# Variants of a minibinder against a Thermotogaceae peptidase MA-like domain-containing protein

The target was a peptidase MA-like domain-containing protein from Thermotogaceae.

Target sequence: MVSGFLRTRLEELVRICDLLGVEPNFDVLIVECETLSEFYQLTGRAYVIGAVYSKGIIVSQPFEVLRSKGVLEDVLLHELLHHIVSLNFDLPDRMQEGLILYLTGAKPQKLSGRHKEYLLWFMREVSYEEIPLVVDRYRRRSDIESR

Starting binder sequence: MISEKELKEKVKEALESEEEDGIFYAPVSLLIEIIKAVRESEKYREKLKEILKEFSDEFSKIKLKFFEQFFEEFV

All structures and binding effects were computed rather than measured.

Trial 1. E20D shortened a binder loop glutamate that lay against target Ser3 and hydrogen-bonded to it. Its predicted affinity trailed that of the starting design, which remained the template (the best design so far). The variant could not be placed reliably on the target. Aspartate keeps the charge but may have lacked the reach to engage the serine.

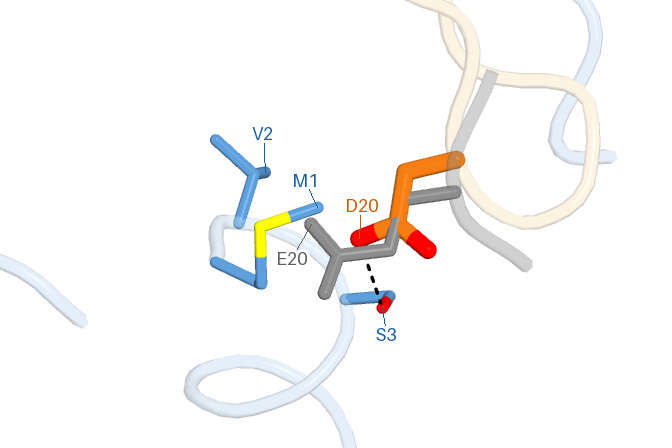
E20D, with the old side chain in gray, the new one in orange, and target Met1, Val2 and Ser3 in blue. These views use one predicted model apiece and draw its polar contacts as dashes; only those that persist from model to model count as bonds in the text.

Trial 2. The binder was changed by Q69R in helix 4, where glutamine had rested against target Lys55 and Ile57. Predicted binding was impaired, and the swap was dropped. No dependable complex emerged, but a positive charge beside the target lysine could have been repulsive.

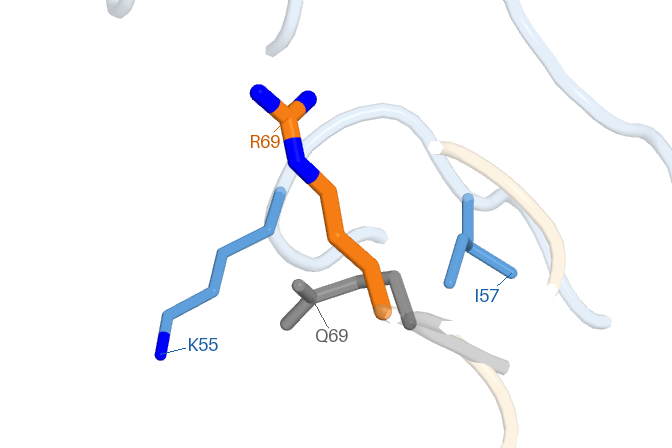
Q69R with target Lys55 and Ile57.

Trial 3. E73P replaced a helix 4 glutamate that formed a salt bridge with target Lys55. In short, worse binding was expected, and the template stood. The binding mode was uncertain. Proline cannot form the salt bridge and tends to disrupt helices, and either effect may have contributed.

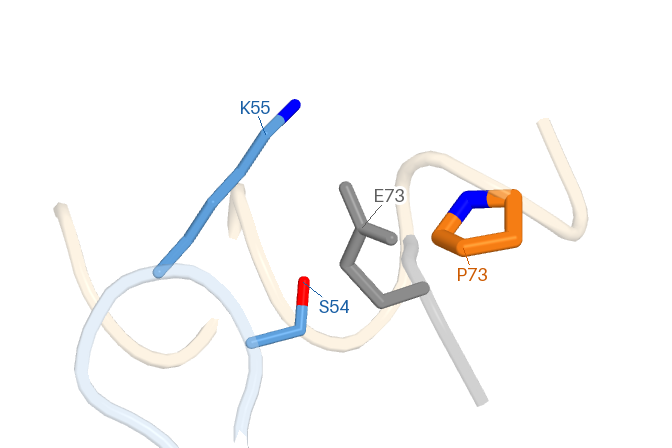
E73P with target Ser54 and Lys55.

Trial 4. E20L/I23L/Y25I/E73Q altered the binder glutamates facing target Ser3 and Lys55, together with strand 1. There, binder Ile23 nestled among target Val2, Leu6, Phe26, Val28 and Ile30, while binder Tyr25 met target Met1, Ile30 and Phe63 and hydrogen-bonded to target Glu32. The predicted outcome was a loss of affinity, and no swap was kept. The complex was poorly defined. Lost polar bonds or a poorer hydrophobic fit were plausible causes, but could not be separated.

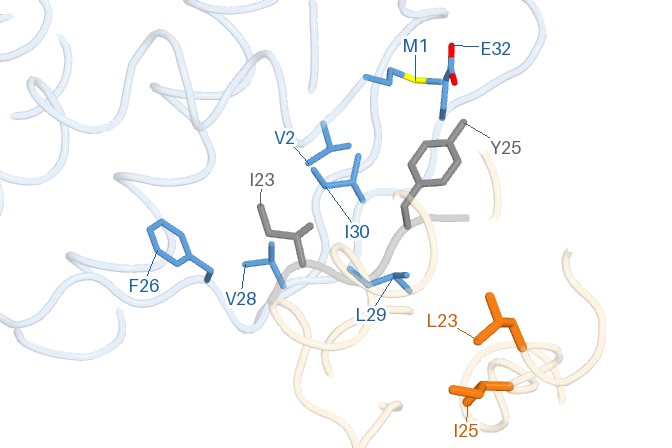
I23L/Y25I, with the variant laid onto the earlier design's pose, beside target Met1, Val2, Phe26, Val28, Ile30 and Glu32.

Trial 5. P27N replaced a strand 1 proline that only grazed target Glu32. When it was introduced, predicted binding declined, so the proline stayed. The variant had no trustworthy placement, and so marginal a contact did not explain the result. Proline may have helped by restraining the backbone just before helix 2.

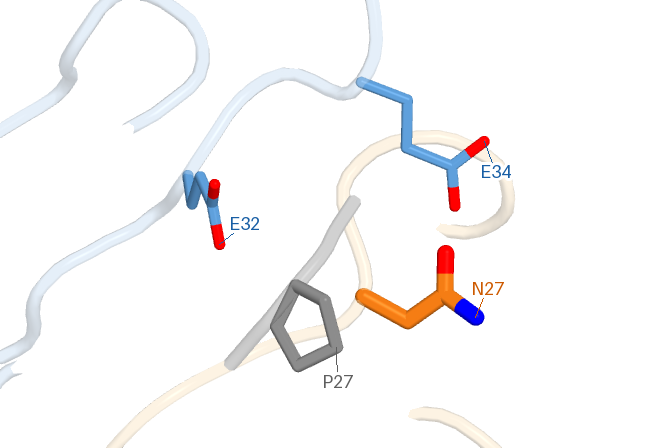
P27N with target Glu32 and Glu34.

Trial 6. In S3T/D21N/A26I/L30D, binder Ser3 (loop) and Leu30 (helix 2) had no persistent target contact, and binder Asp21 (loop) brushed target Ser3 and Phe26. Binder Ala26, in strand 1, formed backbone hydrogen bonds with target Ile30 and Glu32. The computed binding outlook was negative, and the template was unchanged. Without a reliable complex, no single swap could be blamed, although replacing a helical leucine with aspartate might have destabilized the binder itself.

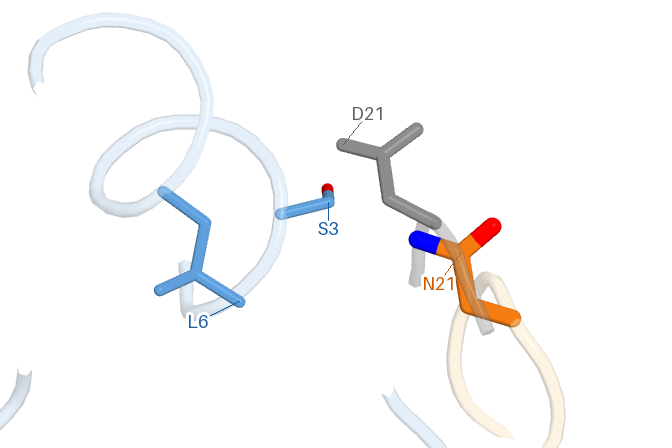
D21N with target Ser3 and Leu6.

Trial 7. Y25F removed the hydroxyl from the strand 1 tyrosine, which hydrogen-bonded to target Glu32 and lay against target Met1, Ile30 and Phe63. The modelled affinity fell below that of the template, and tyrosine was retained. New contacts could not be assigned with confidence. Because the ring was preserved, the result suggested that the hydroxyl mattered, probably through its bond to the target glutamate.

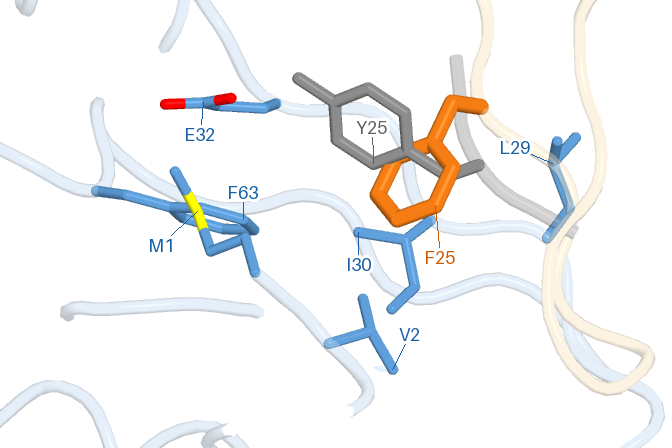
Y25F with target Met1, Val2, Leu29, Ile30, Glu32 and Phe63.

Trial 8. The binder was changed by A26I alone, enlarging the strand 1 alanine whose backbone paired with target Ile30 and Glu32. A large enhancement of predicted binding followed, and the variant became the template. Binder Ile26 kept the backbone bonds and added side-chain contact with target Leu29. Elsewhere, binder Phe74 reached target Thr43, while the hydrogen bond from binder Glu20 to target Ser3 and the packing of binder Phe67 against target Leu29 were lost. Isoleucine favors strand geometry and probably helped cover the target leucine. Its success here suggested that the decline in trial 6 involved the accompanying swaps.

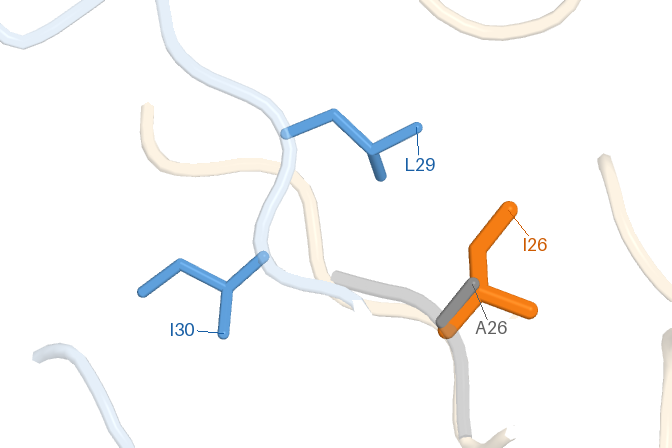
A26I with target Leu29 and Ile30.

Trial 9. In F24L/L31R/R39E/Q69M, binder Phe24 of strand 1 had paired with the backbone of target Val28 and Ile30 and contacted target Leu29. In helix 2, binder Leu31 met target Val31, and binder Arg39 skimmed target Gln41 and Leu42. Binder Gln69 lay against target Lys55 and Ile57. In brief, much worse binding was predicted, and the set was discarded. No convincing complex was obtained. Placing arginine against the nonpolar target valine was one possible cause, though it was not tested alone.

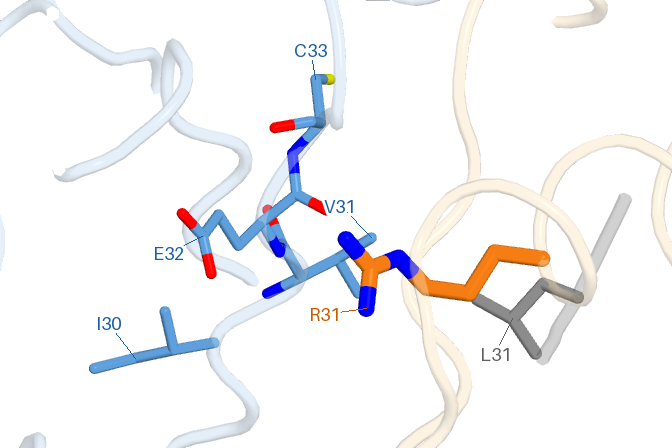
L31R, with the variant laid onto the earlier design's pose, beside target Ile30, Val31, Glu32 and Cys33.

Trial 10. I26E/I62T/F67M/V75D replaced the strand 1 isoleucine covering target Leu29. It also changed binder Ile62 and Phe67 in helix 4, which respectively contacted target Asp27 and grazed target Leu29, and the terminal binder Val75, which brushed target Leu42. The predicted outcome was a large loss of affinity, and the template stood. The binder's position was unresolved. A carboxylate beside target Leu29 would probably be unfavorable, but the other swaps may have shared responsibility.

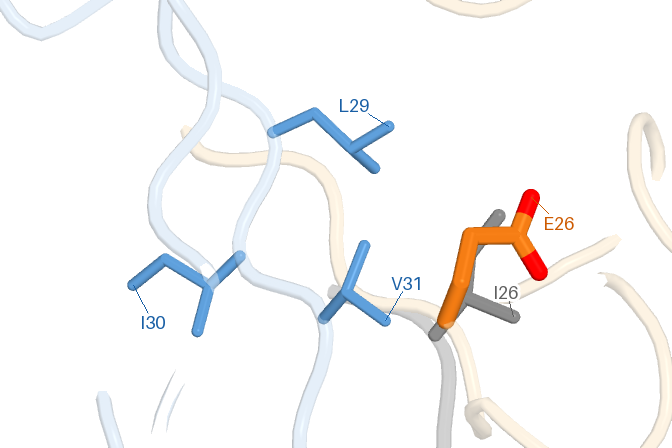
I26E with target Leu29, Ile30 and Val31.

Trial 11. I32R replaced a helix 2 isoleucine that had no consistent contact with the target. When it was introduced, predicted binding improved, and the variant, carrying A26I/I32R, became the template. Binder Arg32 formed salt bridges with target Glu34 and Glu38, while binder Ser29 lost its hydrogen bond and packing with target Glu34. The long, positive side chain apparently gained more from this acidic patch than the serine gave up.

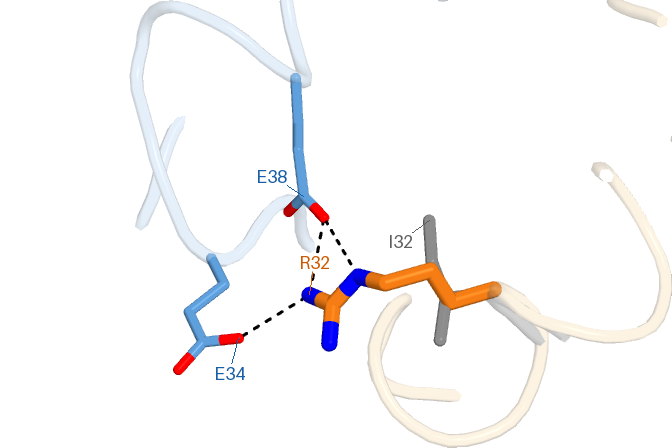
I32R with target Glu34 and Glu38.

Trial 12. F70Y added a hydroxyl to a helix 4 phenylalanine seated among target Val31, Leu42, Ile57 and Val59. The computed binding outlook was strongly negative, and phenylalanine was kept. No reliable arrangement was found for the variant. Burying a hydroxyl among nonpolar side chains would likely cost its hydrogen bonds to water without replacing them, whereas the hydroxyl of binder Tyr25 had a polar partner.

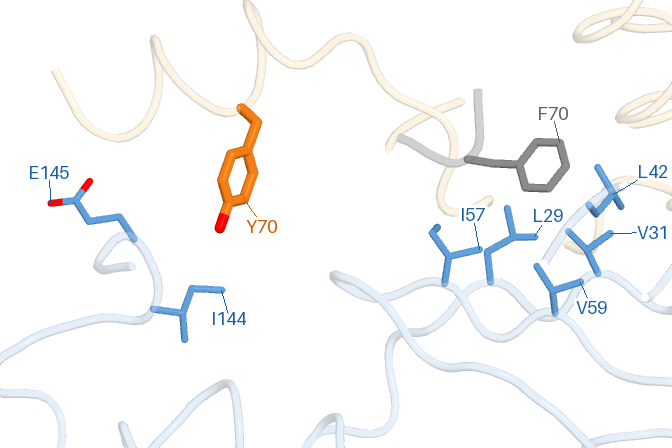
F70Y, with the variant laid onto the earlier design's pose, beside target Leu29, Val31, Leu42, Ile57 and Val59.

Trial 13. E20S/D21L/S29N/F74L removed the acidic loop residues of the binder. In this template, binder Glu20 hydrogen-bonded to target Ser3, and binder Asp21 touched that serine and formed a salt bridge with target Arg7. Binder Ser29 (helix 2) lightly contacted target Glu34, and binder Phe74 (helix 4) lay among target Thr43, Val52, Ser54, Ile57 and Val59. Predicted affinity trailed far behind that of the template, which was retained. The bound geometry was uncertain. Leucine may have underfilled the site of the phenylalanine ring, or the loop's polar bonds may have been missed.

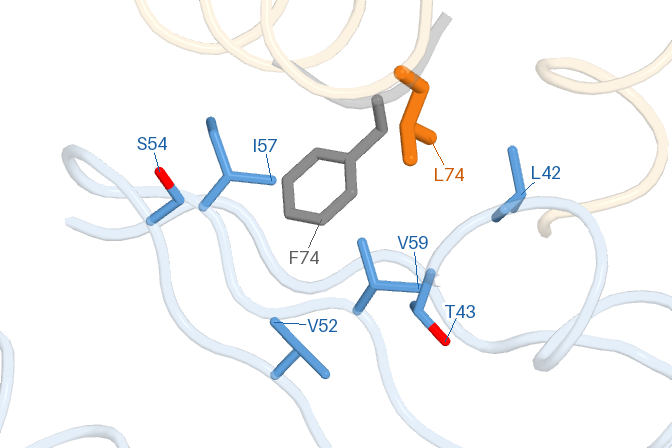
F74L, with the variant laid onto the earlier design's pose, beside target Leu42, Thr43, Val52, Ser54, Ile57 and Val59.

Trial 14. The binder was changed by F24I/I26A/K63R/F66I. Binder Phe24 and Ile26 had both paired with the target strand and contacted target Leu29. In helix 4, binder Lys63 had no lasting contact, while binder Phe66 spanned target Asp27, Val28, Leu29, Gly56 and Ile57. Predicted binding was enhanced, and the variant became the template. Binder Ile24 preserved the earlier contacts, Ala26 kept only its backbone bonds, Arg63 remained unengaged, and Ile66 touched just target Val28 and Leu29. Binder Glu20, Ile23 and Val28 gained contact with target Met1, Leu10 and Val31, respectively, while binder Phe70 lost target Leu42. Smaller side chains around target Leu29 may have let the binder settle more favorably, but no swap could be credited alone. Isoleucine at binder position 26, valuable in trial 8, was evidently not required in this setting.

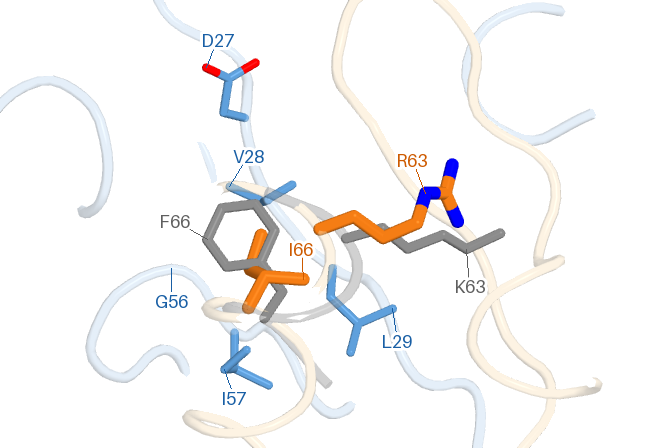
F66I/K63R with target Asp27, Val28, Leu29, Gly56 and Ile57.

Trial 15. I24V trimmed the strand 1 isoleucine that bonded to the backbone of target Val28 and Ile30 and rested against target Leu29. In short, essentially no change in binding was expected, and the template was kept. Binder Val24 made the same contacts, while binder Phe70 regained target Leu42 and binder Ile66 lost target Val28. Both side chains are nonpolar and β-branched, which probably suited this strand position about equally.

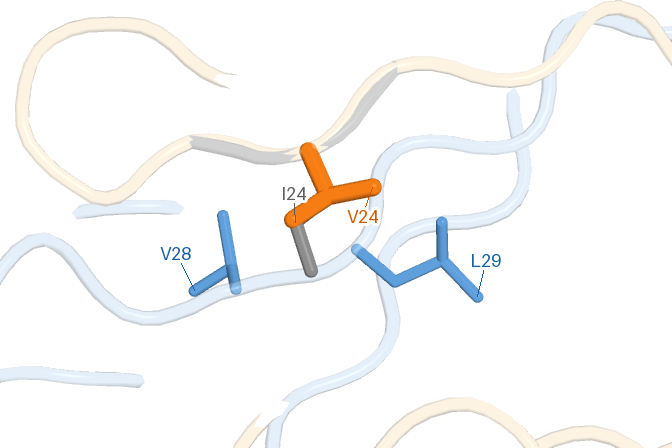
I24V with target Val28 and Leu29.

Trial 16. In E20S/P27S/R39T/F67G, binder Glu20 had contacted target Met1 and hydrogen-bonded to target Ser3, and binder Pro27 had grazed target Glu32. Binder Arg39 (helix 2) bonded to the backbone of target Gln41, and binder Phe67 (helix 4) lay against target Leu29. The predicted outcome was a large loss of affinity, and the swaps were rejected. The binder was modelled in a different orientation, with its Ser20 and Ser27 unengaged, its Thr39 against target Lys55, and its Gly67 bonded to the backbone of target Val28. Lost side-chain contacts and a more flexible backbone may together have undermined the earlier arrangement.

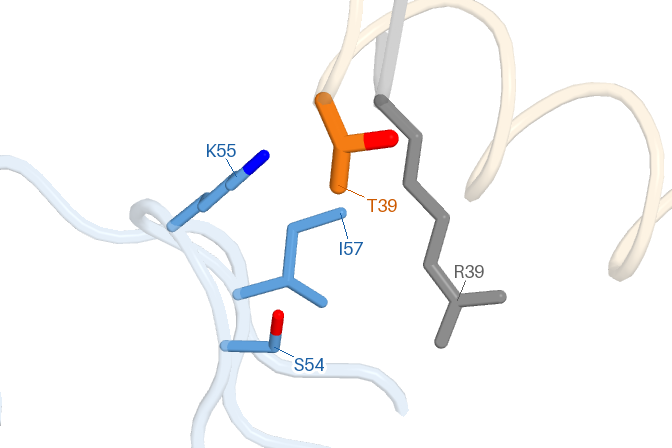
R39T, with the old binder laid onto the new pose, beside target Ser54, Lys55 and Ile57.

The best design overall was that of trial 14. It differed from the start by F24I/I32R/K63R/F66I and was predicted to bind far better, with a confidently modelled interface.

Final binder sequence: MISEKELKEKVKEALESEEEDGIIYAPVSLLREIIKAVRESEKYREKLKEILKEFSDEFSKIRLKIFEQFFEEFV

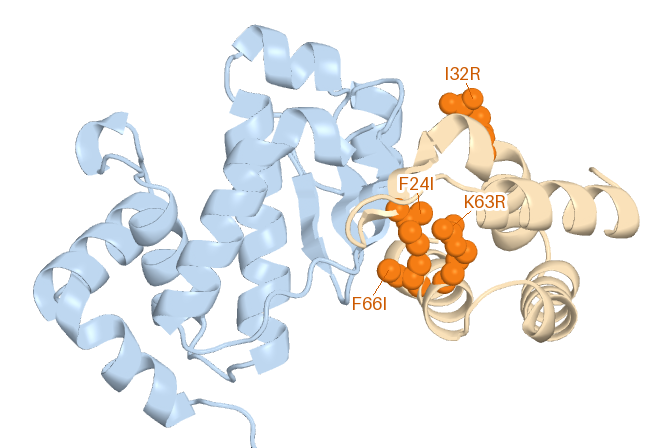
The whole final complex, with the target in pale blue, the binder in pale orange, and side chains that differ from the start as orange spheres.

The predictions favored a binder strand whose backbone, from positions 22 to 28, paired with target Val28, Ile30 and Glu32. Along it, they supported a hydrophobic Ile23, isoleucine or valine at 24, Pro27, and Tyr25 with its hydroxyl available to target Glu32. Binder positions 24, 26, 66 and 67 surrounded target Leu29 and appeared best chosen as a nonpolar group: isoleucine outperformed alanine at 26 alongside Phe24 and Phe66, yet the best design combined Ala26 with Ile24 and Ile66. Binder Leu31, Phe70 and Phe74 covered the hydrophobic surface around target Val31, Ile57 and Val59.

At the edges, the predictions favored matched polar partners: binder Arg32 for target Glu34 and Glu38, binder Glu73 for target Lys55, and binder Glu20 for target Ser3. They disfavored a shorter acid at binder position 20, arginine at 69, a ring hydroxyl at 70 and proline at 73. Charges at 26 or 31, glycine at 67 and leucine at 74 also looked unfavorable, although these were tested only in combination with other swaps.